# Building a minibinder around a dehydratase's methionine

A methionine sits at the center of this binding site, at the end of a strand just before a turn made of two glycines. It belongs to our target, a beta-hydroxyacyl-ACP dehydratase from Verrucomicrobiota, and the binder is a 71-residue miniprotein. Every structure and binding effect described here comes from computation, and none from measurement.

Target sequence: MDPVSLGLPHRDPFVFVDRVVDLQPGESARGEKVFSPDDPMFRGHFPGDPLVPGVILTEALAQMAGIAGGGDGRRFLLSAIRSMKFPSGARPEQLVDLQARRTGAMGGLWMFDVSARVGETVVAEGQVVLNEVTA

Starting binder: MEYLYDVYVDVYDKDGEEIDDFEFEDYAYEAKDVAINLARLAGFNKLVYKDGILTASKDDETAIVDVRRRR

Predicted structure:
């Protein structure tokens, strides 16, 4: 499934979901990302040793959470990163599995448990908070 | 010094029916900060805080936020 057709508002060069493989609207989503080794961020992070920055994995997960909570014209902004850990690194050309599951909603605030994996190895996990906005 | 709090949230519609409940933990200097900051971020504008419990309301929704310091 194409993220843009599922309502992701992000566009190049700031899209970190390549495809959505499972969607339960308002509840959860799972998707995938493969980072190109030619991405300019790897020139600086780090020279000779490319590693996906933890903050970029967090943004990918926030985009996945927005897809999970999306539908009926809902759009979100990232309002908080609560608890985010990076037990292992992700590198270019690896398939990164992205998962988001809603844990609660209050007013316009939506909370998600999120995780990213390379194979069975967790490369990011934690909680993000999105706020619903009017377009 | 910040302390660890357990936060419990119950959410009600205009008819008083519970529409969500959830819990999470947070770090803050005071329980009041946890409750009020959450409610403001969520867009609630009528806030009454007493003894670790915030009652927050907006148009068609009410939230009860119970904040307890972890022992």
């Amino acid at each position: 499934m194409d993220p843009v057709s599922l309502g992701l508002p992000h566009r190049d060069p700031f899209v970190f979901v390549d495809r959505v493989v499972d969607l339960q609207p308002g509840e959860s989503a799972r998707g995938e990302k493969v980072f190109s080794p030619d991405d300019p961020m790897f020139r600086g992070h780090f020279p000779g040793d490319p590693l996906v920055p933890g903050v970029i994995l967090t943004e990918a997960l926030a985009q996945m959470a927005g897809i999970a909570g999306g539908g009926d014209g809902r759009r979100f902004l990232l309002s908080a990163i609560r608890s985010m850990k990076f037990p292992s690194g992700a590198r270019p050309e690896q398939l990164v599995d992205l998962q988001a599951r809603r844990t609660g909603a209050m007013g316009g605030l939506w909370m998600f448990d999120v995780s990213a994996r390379v194979g069975e190895t967790v490369v990011a996990e934690g909680q993000v908070v999105l706020n619903e906005v009017t377009a | 010094m910040e302390y660890l709090y357990d936060v419990y949230v119950d959410v009600y519609d205009k008819d008083g029916e519970e529409i969500d409940d959830f819990e999470f933990e947070d770090y803050a200097y005071e329980a009041k900060d946890v409750a009020i900051n959450l409610a403001r971020l969520a867009g609630f504008n009528k806030l009454v805080y007493k003894d670790g419990i915030l009652t927050a309301s907006k148009d068609d929704e009410t939230a009860i936020v119970d904040v307890r310091r972890r022992r």

That methionine is the target's Met106. In the starting model, the binder surrounds it with Val9, Val11, Phe22, Leu38, Ala42, Phe44, Ala63 and Val65. Along the binder's second strand, Asp20 and Asp26 form salt bridges with target Arg102 and Arg82, respectively.

A script picks the mutations, all of them in the binder. Each mutant is built on and compared with the reference, meaning the best design so far.

## 1. Positions 22, 26, 41 and 44

We evaluate phenylalanine 22 to lysine, aspartate 26 to phenylalanine, leucine 41 to lysine and phenylalanine 44 to leucine. This binder is predicted to bind far more weakly than the reference.

No reliable pose emerges. Phe22 normally covers target Gly104 through Met106 plus Met111, and Leu41 lies against target Leu109. Putting charges on these greasy surfaces is probably costly, as is giving up the Arg82 salt bridge.

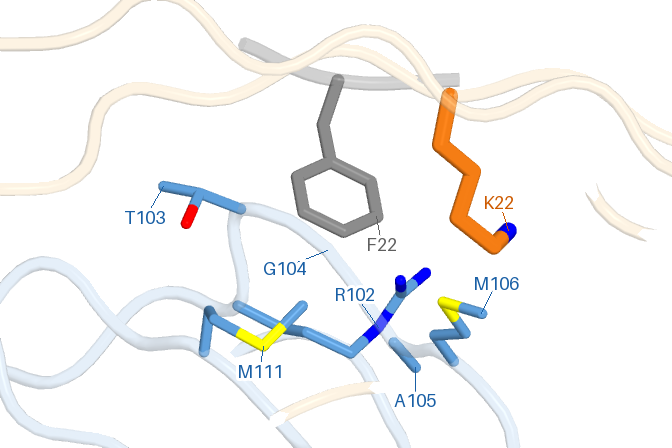
Phenylalanine 22 to lysine near target Met106 and Met111, with the old side chain gray, the new one orange and target residues blue. Throughout, dashed lines are the polar contacts of just the one model drawn; the text counts only contacts that most of the models share.

## 2. Positions 26, 36 and 61

Changing aspartate 26 to asparagine, isoleucine 36 to lysine and glutamate 61 to tyrosine is likely a major setback.

The complex cannot be modelled with confidence. Asparagine lacks the charge that pairs with target Arg82, and tyrosine replaces a hydrogen-bond partner of the target's Gly107 backbone. Helix residue Ile36 has no steady target contact, so any effect there may be indirect.

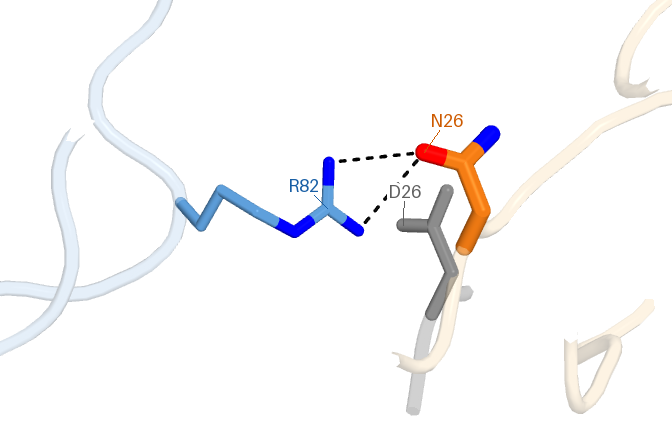
Aspartate 26 to asparagine, beside target Arg82.

## 3. Positions 14, 20, 26 and 41

The predicted effect of lysine 14 to proline, aspartate 20 to leucine, aspartate 26 to valine and leucine 41 to asparagine is much weaker binding.

The binder's placement is uncertain. Both acids facing the target's arginines are gone, and a polar residue replaces the leucine against target Leu109, so there are several plausible causes. Lys14 is a loop residue without a steady contact.

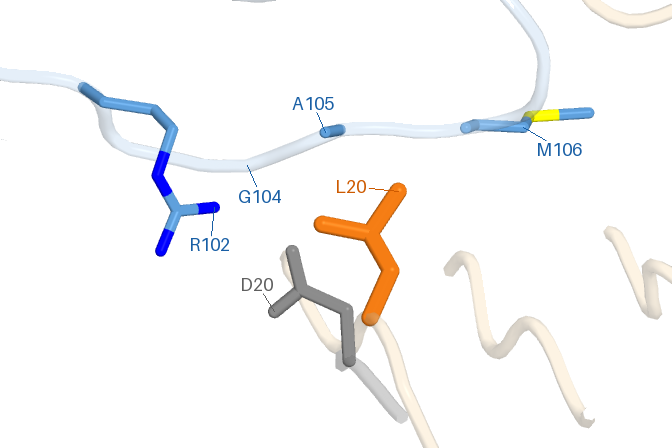
Aspartate 20 to leucine, laid onto the reference pose near target Arg102 and Ala105.

## 4. Positions 24 and 42

With phenylalanine 24 to glutamine and alanine 42 to isoleucine, the binder is predicted to bind far more weakly.

There is no dependable pose to inspect. In the reference, Phe24 rests on target Arg82 and Met111. Ala42 nestles against target Met106 and Leu109, close enough for a backbone-to-backbone hydrogen bond with Gly108, and a branched isoleucine may not fit.

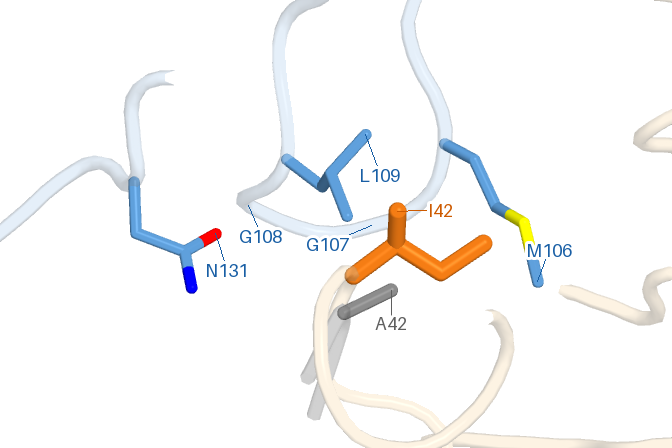
Alanine 42 to isoleucine, laid onto the reference pose by target Met106, Gly108 and Leu109.

## 5. Positions 22 and 58

Phenylalanine 22 to leucine with lysine 58 to methionine is likely an improvement.

Leu22 covers the same nonpolar target patch as the ring did. On the binder's fourth strand, Lys58 only grazed the target's glycine turn, whereas Met58 settles against Gly107. That closer fit may help, though the two effects cannot be separated. This mutant becomes the reference.

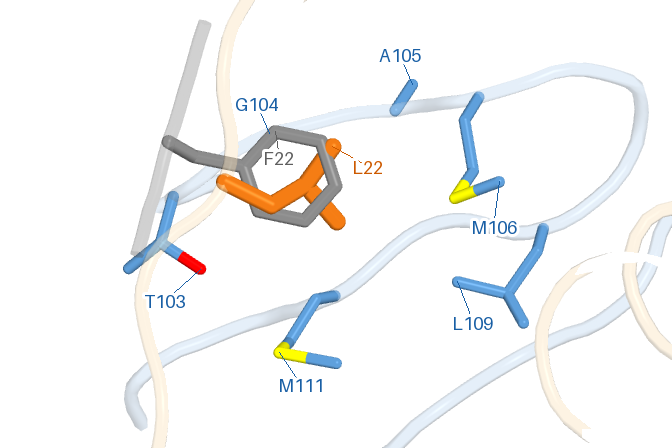
Phenylalanine 22 to leucine, against target Gly104, Ala105, Met106 and Met111.

## 6. Positions 44 and 61

The expected effect of phenylalanine 44 to tyrosine and glutamate 61 to phenylalanine is that binding gets weaker.

Tyr44 keeps its loop's contact with target Met106 and Gly107 and adds a hydrogen bond to the Gly107 backbone. Phe61 loses glutamate's bond to that backbone and finds no steady contact. The trade appears unfavorable, and neither mutation is kept.

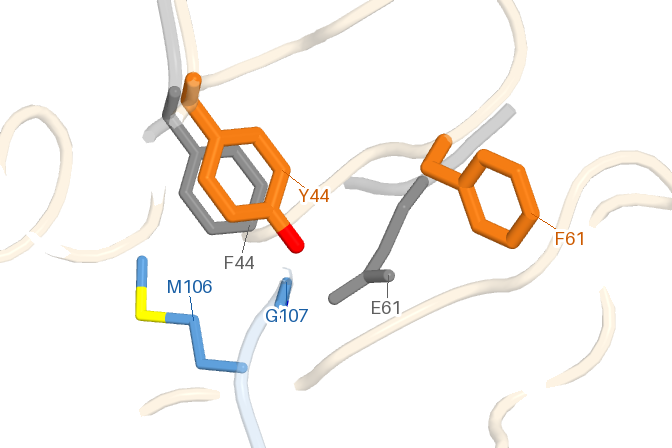
Phenylalanine 44 to tyrosine and glutamate 61 to phenylalanine, by target Met106 and Gly107.

## 7. Positions 22, 26, 59 and 61

Next come leucine 22 to phenylalanine, aspartate 26 to glutamate, aspartate 59 to proline and glutamate 61 to glutamine. Binding is predicted to be stronger.

In the reference, Asp26 hardly reaches target Arg82. Glutamate, one carbon longer, makes the salt bridge, a plausible source of the gain. Phe22 covers its old patch, Gln61 keeps the bond to target Gly107, and Pro59 has no steady contact. Elsewhere, Val65 gains contact with target Met106 while Asp20 slips off target Gly104. All four mutations carry forward.

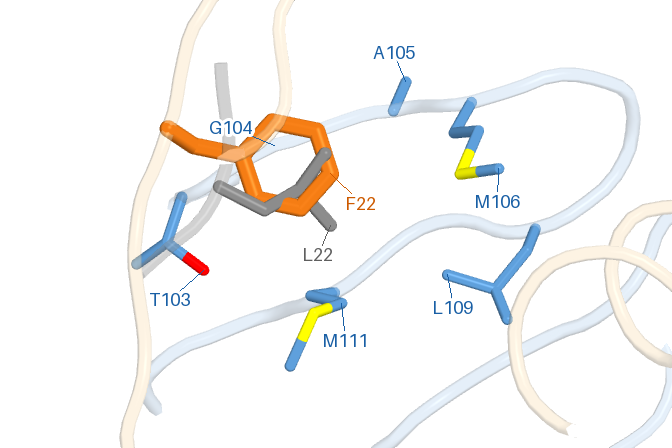
Leucine 22 to phenylalanine, over target Ala105, Met106 and Met111.

## 8. Positions 25 and 44

Glutamate 25 to aspartate with phenylalanine 44 to alanine is likely a wash.

Residue 25 bonds to target Arg82 through its backbone, which aspartate does equally well. Ala44 loses touch with the target, as does Val9, and Ala42 leaves target Leu109. Met58, however, now reaches target Met106, perhaps compensating. The reference stays.

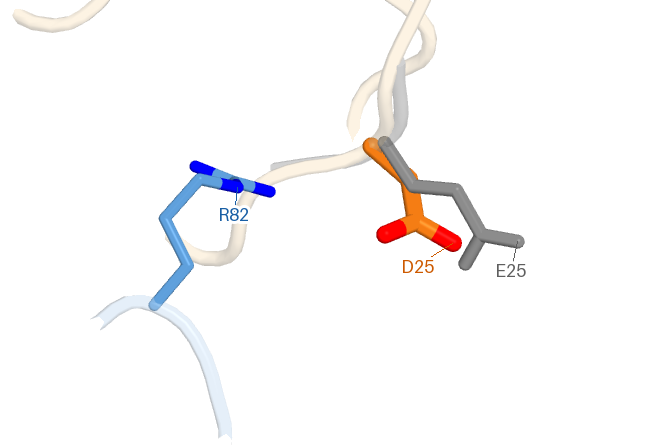
Glutamate 25 to aspartate, next to target Arg82.

## 9. Positions 11, 25, 58 and 65

The computed effect of valine 11 to isoleucine, glutamate 25 to aspartate, methionine 58 to lysine and valine 65 to asparagine is a steep drop in binding.

No convincing complex forms in the model. Asp25 was tolerated in mutant 8, which points toward the others. Ile11 adds bulk and Asn65 adds polarity around target Met106, while Lys58 replaces the methionine lying on target Gly107.

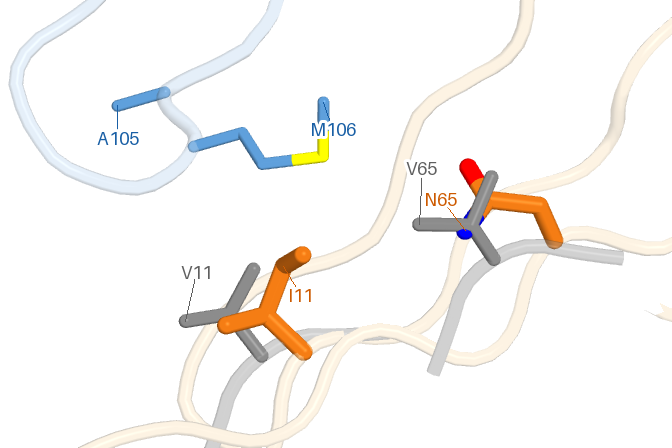
Valine 11 to isoleucine and valine 65 to asparagine, near target Ala105 and Met106.

## 10. Positions 26 and 61

We evaluate glutamate 26 to asparagine with glutamine 61 to tyrosine. This binder is expected to bind far more weakly.

Asn26 makes a hydrogen bond to target Arg82 in place of the salt bridge. Tyr61 leans on target Gly107 without bonding to its backbone. Both still touch their partners, which suggests that the kind of contact matters.

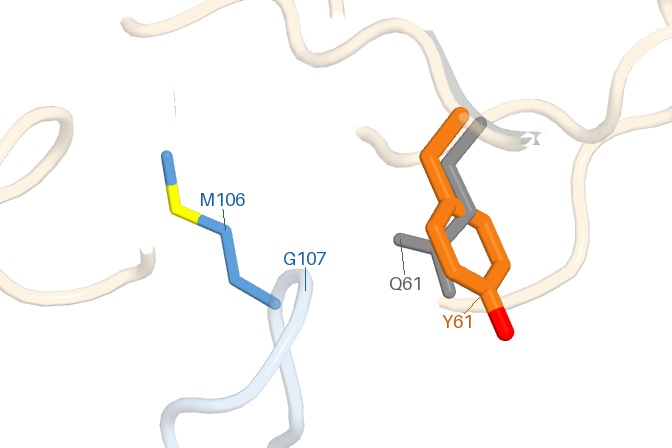
Glutamine 61 to tyrosine, by target Met106 and Gly107.

## 11. Positions 20, 26 and 42

Combining aspartate 20 to tyrosine, glutamate 26 to glutamine and alanine 42 to phenylalanine is likely a severe setback.

The prediction settles on no trustworthy pose. Neither target Arg102 nor Arg82 keeps its acidic partner, and a large ring probably crowds the spot where alanine meets the target's turn.

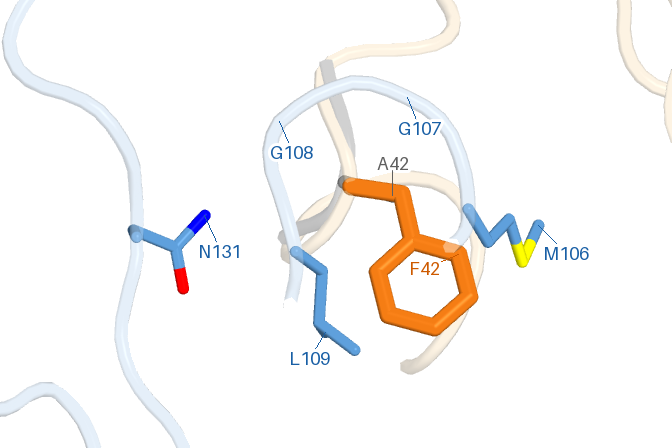
Alanine 42 to phenylalanine, laid onto the reference pose near target Met106, Gly108 and Leu109.

## 12. Positions 20, 22 and 57

The predicted effect of aspartate 20 to leucine, phenylalanine 22 to leucine and serine 57 to phenylalanine is much weaker binding.

Leu20 touches target Gly104 and Met111 but loses the Arg102 salt bridge and the Ala105 backbone bond. Leu22 retains only Met111, and residue 57 still makes no steady contact. Phe24 leaves target Met111, and the backbone bonds from Glu25 and Leu41 to target Arg82 and Asn131 break. Since Leu22 fitted in mutant 5, losing Asp20 may be what unseats the strand.

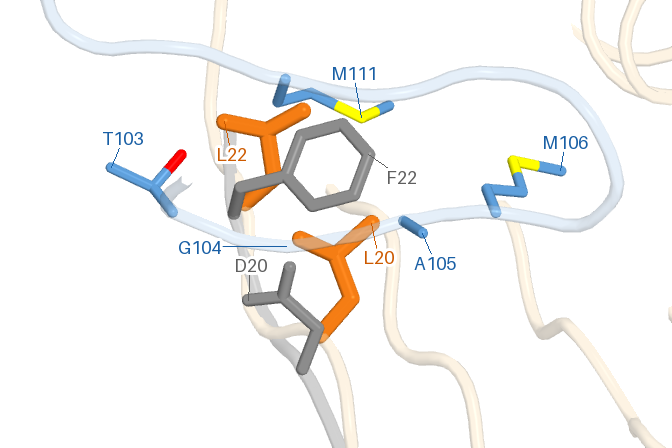
Aspartate 20 to leucine and phenylalanine 22 to leucine near target Gly104 and Met111, with the old binder laid onto the new pose.

## 13. Positions 11, 24, 42 and 44

With valine 11 to isoleucine, phenylalanine 24 to valine, alanine 42 to glutamate and phenylalanine 44 to valine, predicted binding is far weaker.

The docking is unresolved. Glu42 would push a charge against target Met106 and Leu109, while Val24 offers less cover for target Arg82 and Met111. Positions 11 and 44 also border Met106, so the cause is unclear.

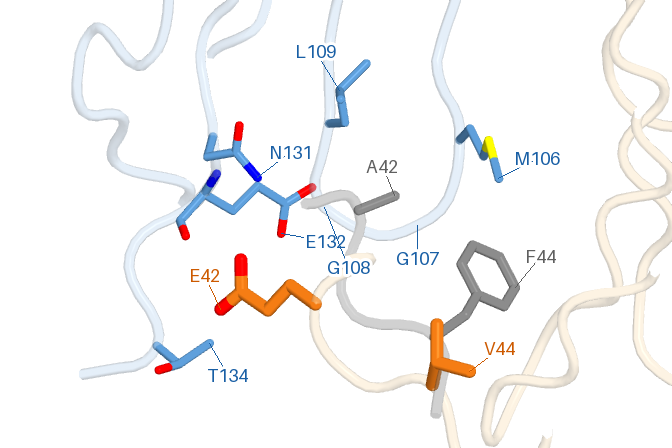
Alanine 42 to glutamate and phenylalanine 44 to valine, laid onto the reference pose along target Met106 through Leu109.

## 14. Positions 9, 22, 38 and 42

Changing valine 9 to threonine, phenylalanine 22 to proline, leucine 38 to arginine and alanine 42 to leucine is likely a large step back.

All four original residues touch target Met106, and the mutant has no credible pose. Threonine and arginine bring polarity to a greasy pocket, proline tends to disrupt strands, and leucine needs more room than alanine.

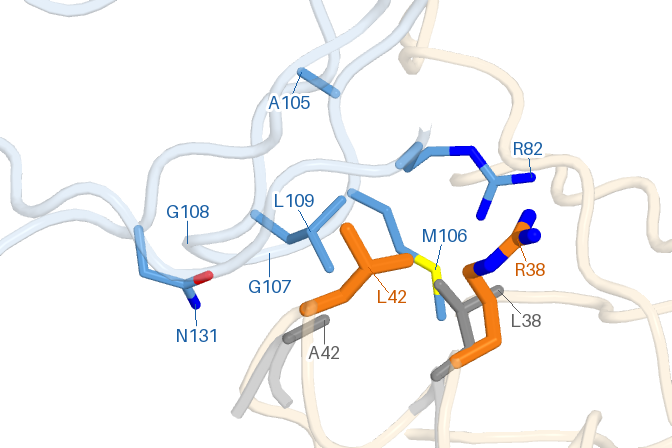
Alanine 42 to leucine and leucine 38 to arginine, laid onto the reference pose around target Met106 and Leu109.

## 15. Positions 20 and 22

The expected effect of aspartate 20 to leucine with phenylalanine 22 to methionine is that binding gets much weaker.

Leu20 trades its polar bonds for packing on target Gly104, Ala105 and Met111, and Met22 touches only Met111. Val9 and Phe24 lose their target methionines, and Glu25 loses its bond to target Arg82. The echo of mutant 12 suggests that Asp20 helps hold the strand in position.

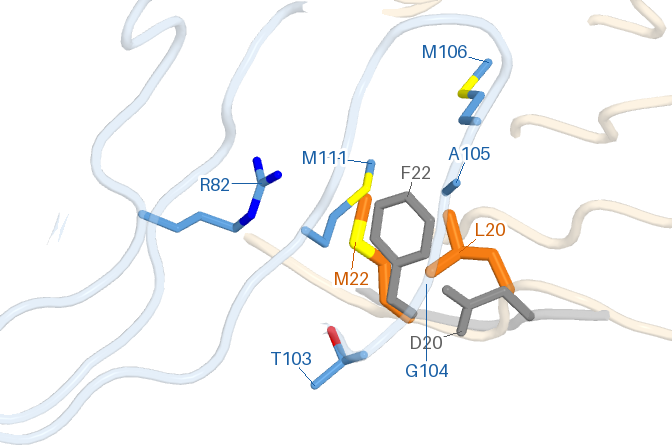
Aspartate 20 to leucine and phenylalanine 22 to methionine near target Ala105 and Met111, with the old binder laid onto the new pose.

## 16. Positions 22 and 42

We evaluate phenylalanine 22 to leucine with alanine 42 to lysine. Modelled binding is far weaker than the reference's.

The pose is too uncertain to read. Leucine can cover the target's Met106 and Met111, as mutant 5 shows, so the likelier problem is a long, charged lysine in the tight space by target Gly108.

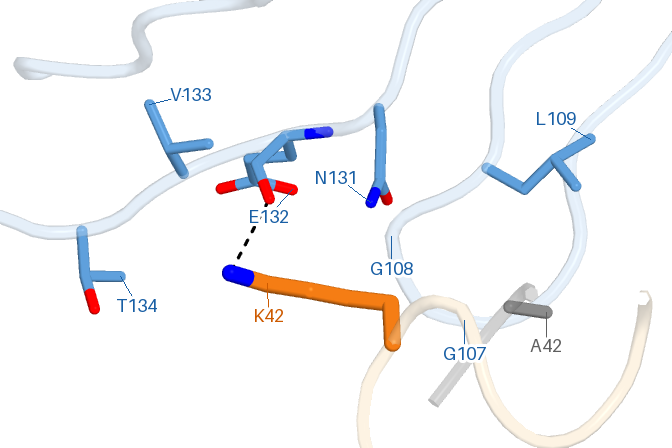
Alanine 42 to lysine, near target Gly108, Leu109 and Asn131.

## 17. Positions 20 and 63

Aspartate 20 to glutamate with alanine 63 to serine likely makes little difference.

Glu20 preserves the salt bridge to target Arg102 and the bond to the Ala105 backbone, adding some packing on Gly104 and Ala105. Ser63, still small, stays against target Met106. The chemistry is largely conserved, and the reference is unchanged.

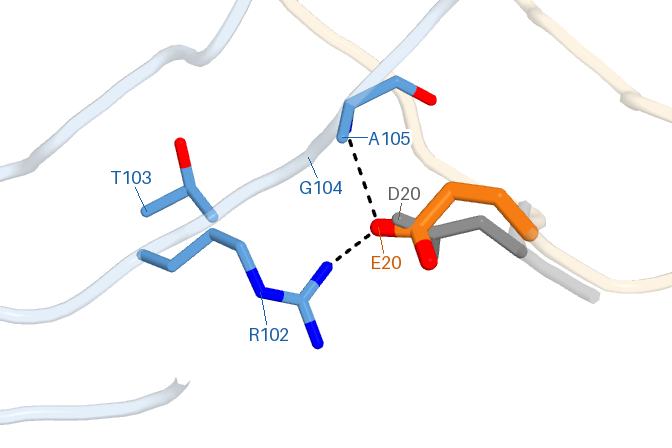
Aspartate 20 to glutamate, beside target Arg102, Gly104 and Ala105.

## 18. Positions 28, 41 and 61

The predicted effect of alanine 28 to glycine, leucine 41 to phenylalanine and glutamine 61 to glutamate is stronger binding.

Like leucine, Phe41 rests on target Leu109 and bonds to Asn131 through its backbone, but its packing shifts from Asn131 to Ser79. Glu61 keeps the bond to target Gly107, residue 28 has no steady contact, and Ala63 and Val65 drift off target Met106. The broader ring may help, though the contacts give no clear explanation. All three mutations are kept.

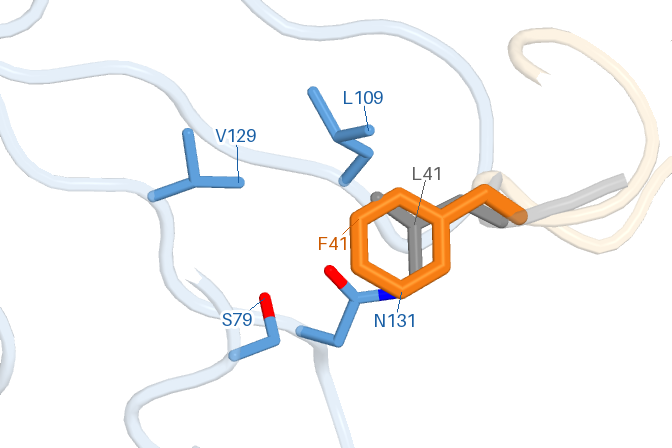
Leucine 41 to phenylalanine, among target Ser79, Leu109, Val129 and Asn131.

## What this target wants

Mutant 18 is the best design overall, with a confidently modelled interface and far stronger predicted binding than the start. It differs from the starting binder by Glu26, Gly28, Phe41, Met58 and Pro59.

Final binder: MEYLYDVYVDVYDKDGEEIDDFEFEEYGYEAKDVAINLARFAGFNKLVYKDGILTASMPDETAIVDVRRRR

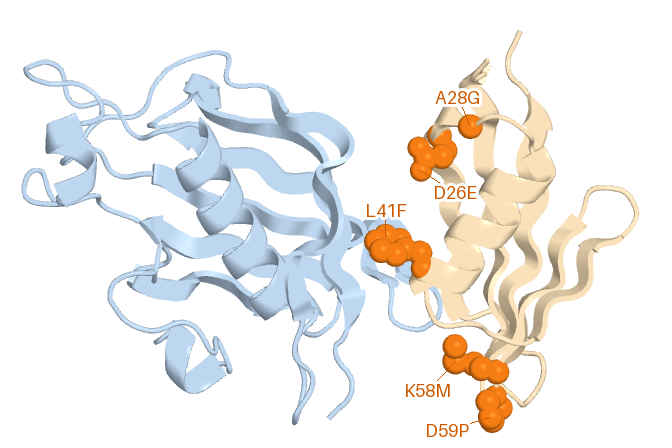
The final complex, with the target pale blue, the binder pale orange and side chains that differ from the start as orange spheres.

Every mutant changes at least two residues, so lessons about single positions are inferences. The predictions favor a nonpolar pocket for target Met106, lined by binder Val9, Val11, Leu38, Ala42 and phenylalanine or leucine at 22. Phe44 contributes but appears replaceable. Beside the pocket, they favor Phe24 over target Arg82 and Met111, phenylalanine or leucine at 41 over Leu109, and Met58 against Gly107.

They also favor an acid for each target arginine: aspartate or glutamate at binder position 20 for Arg102, and preferably glutamate at 26 for Arg82. Glutamate or glutamine at 61 maintains the hydrogen bond to the target's turn.

The changes to avoid, by these predictions, are neutralizing position 20 or 26, placing a ring at 61, burying charge around target Met106, and enlarging binder Ala42, where every replacement tried came with a large computed loss of binding.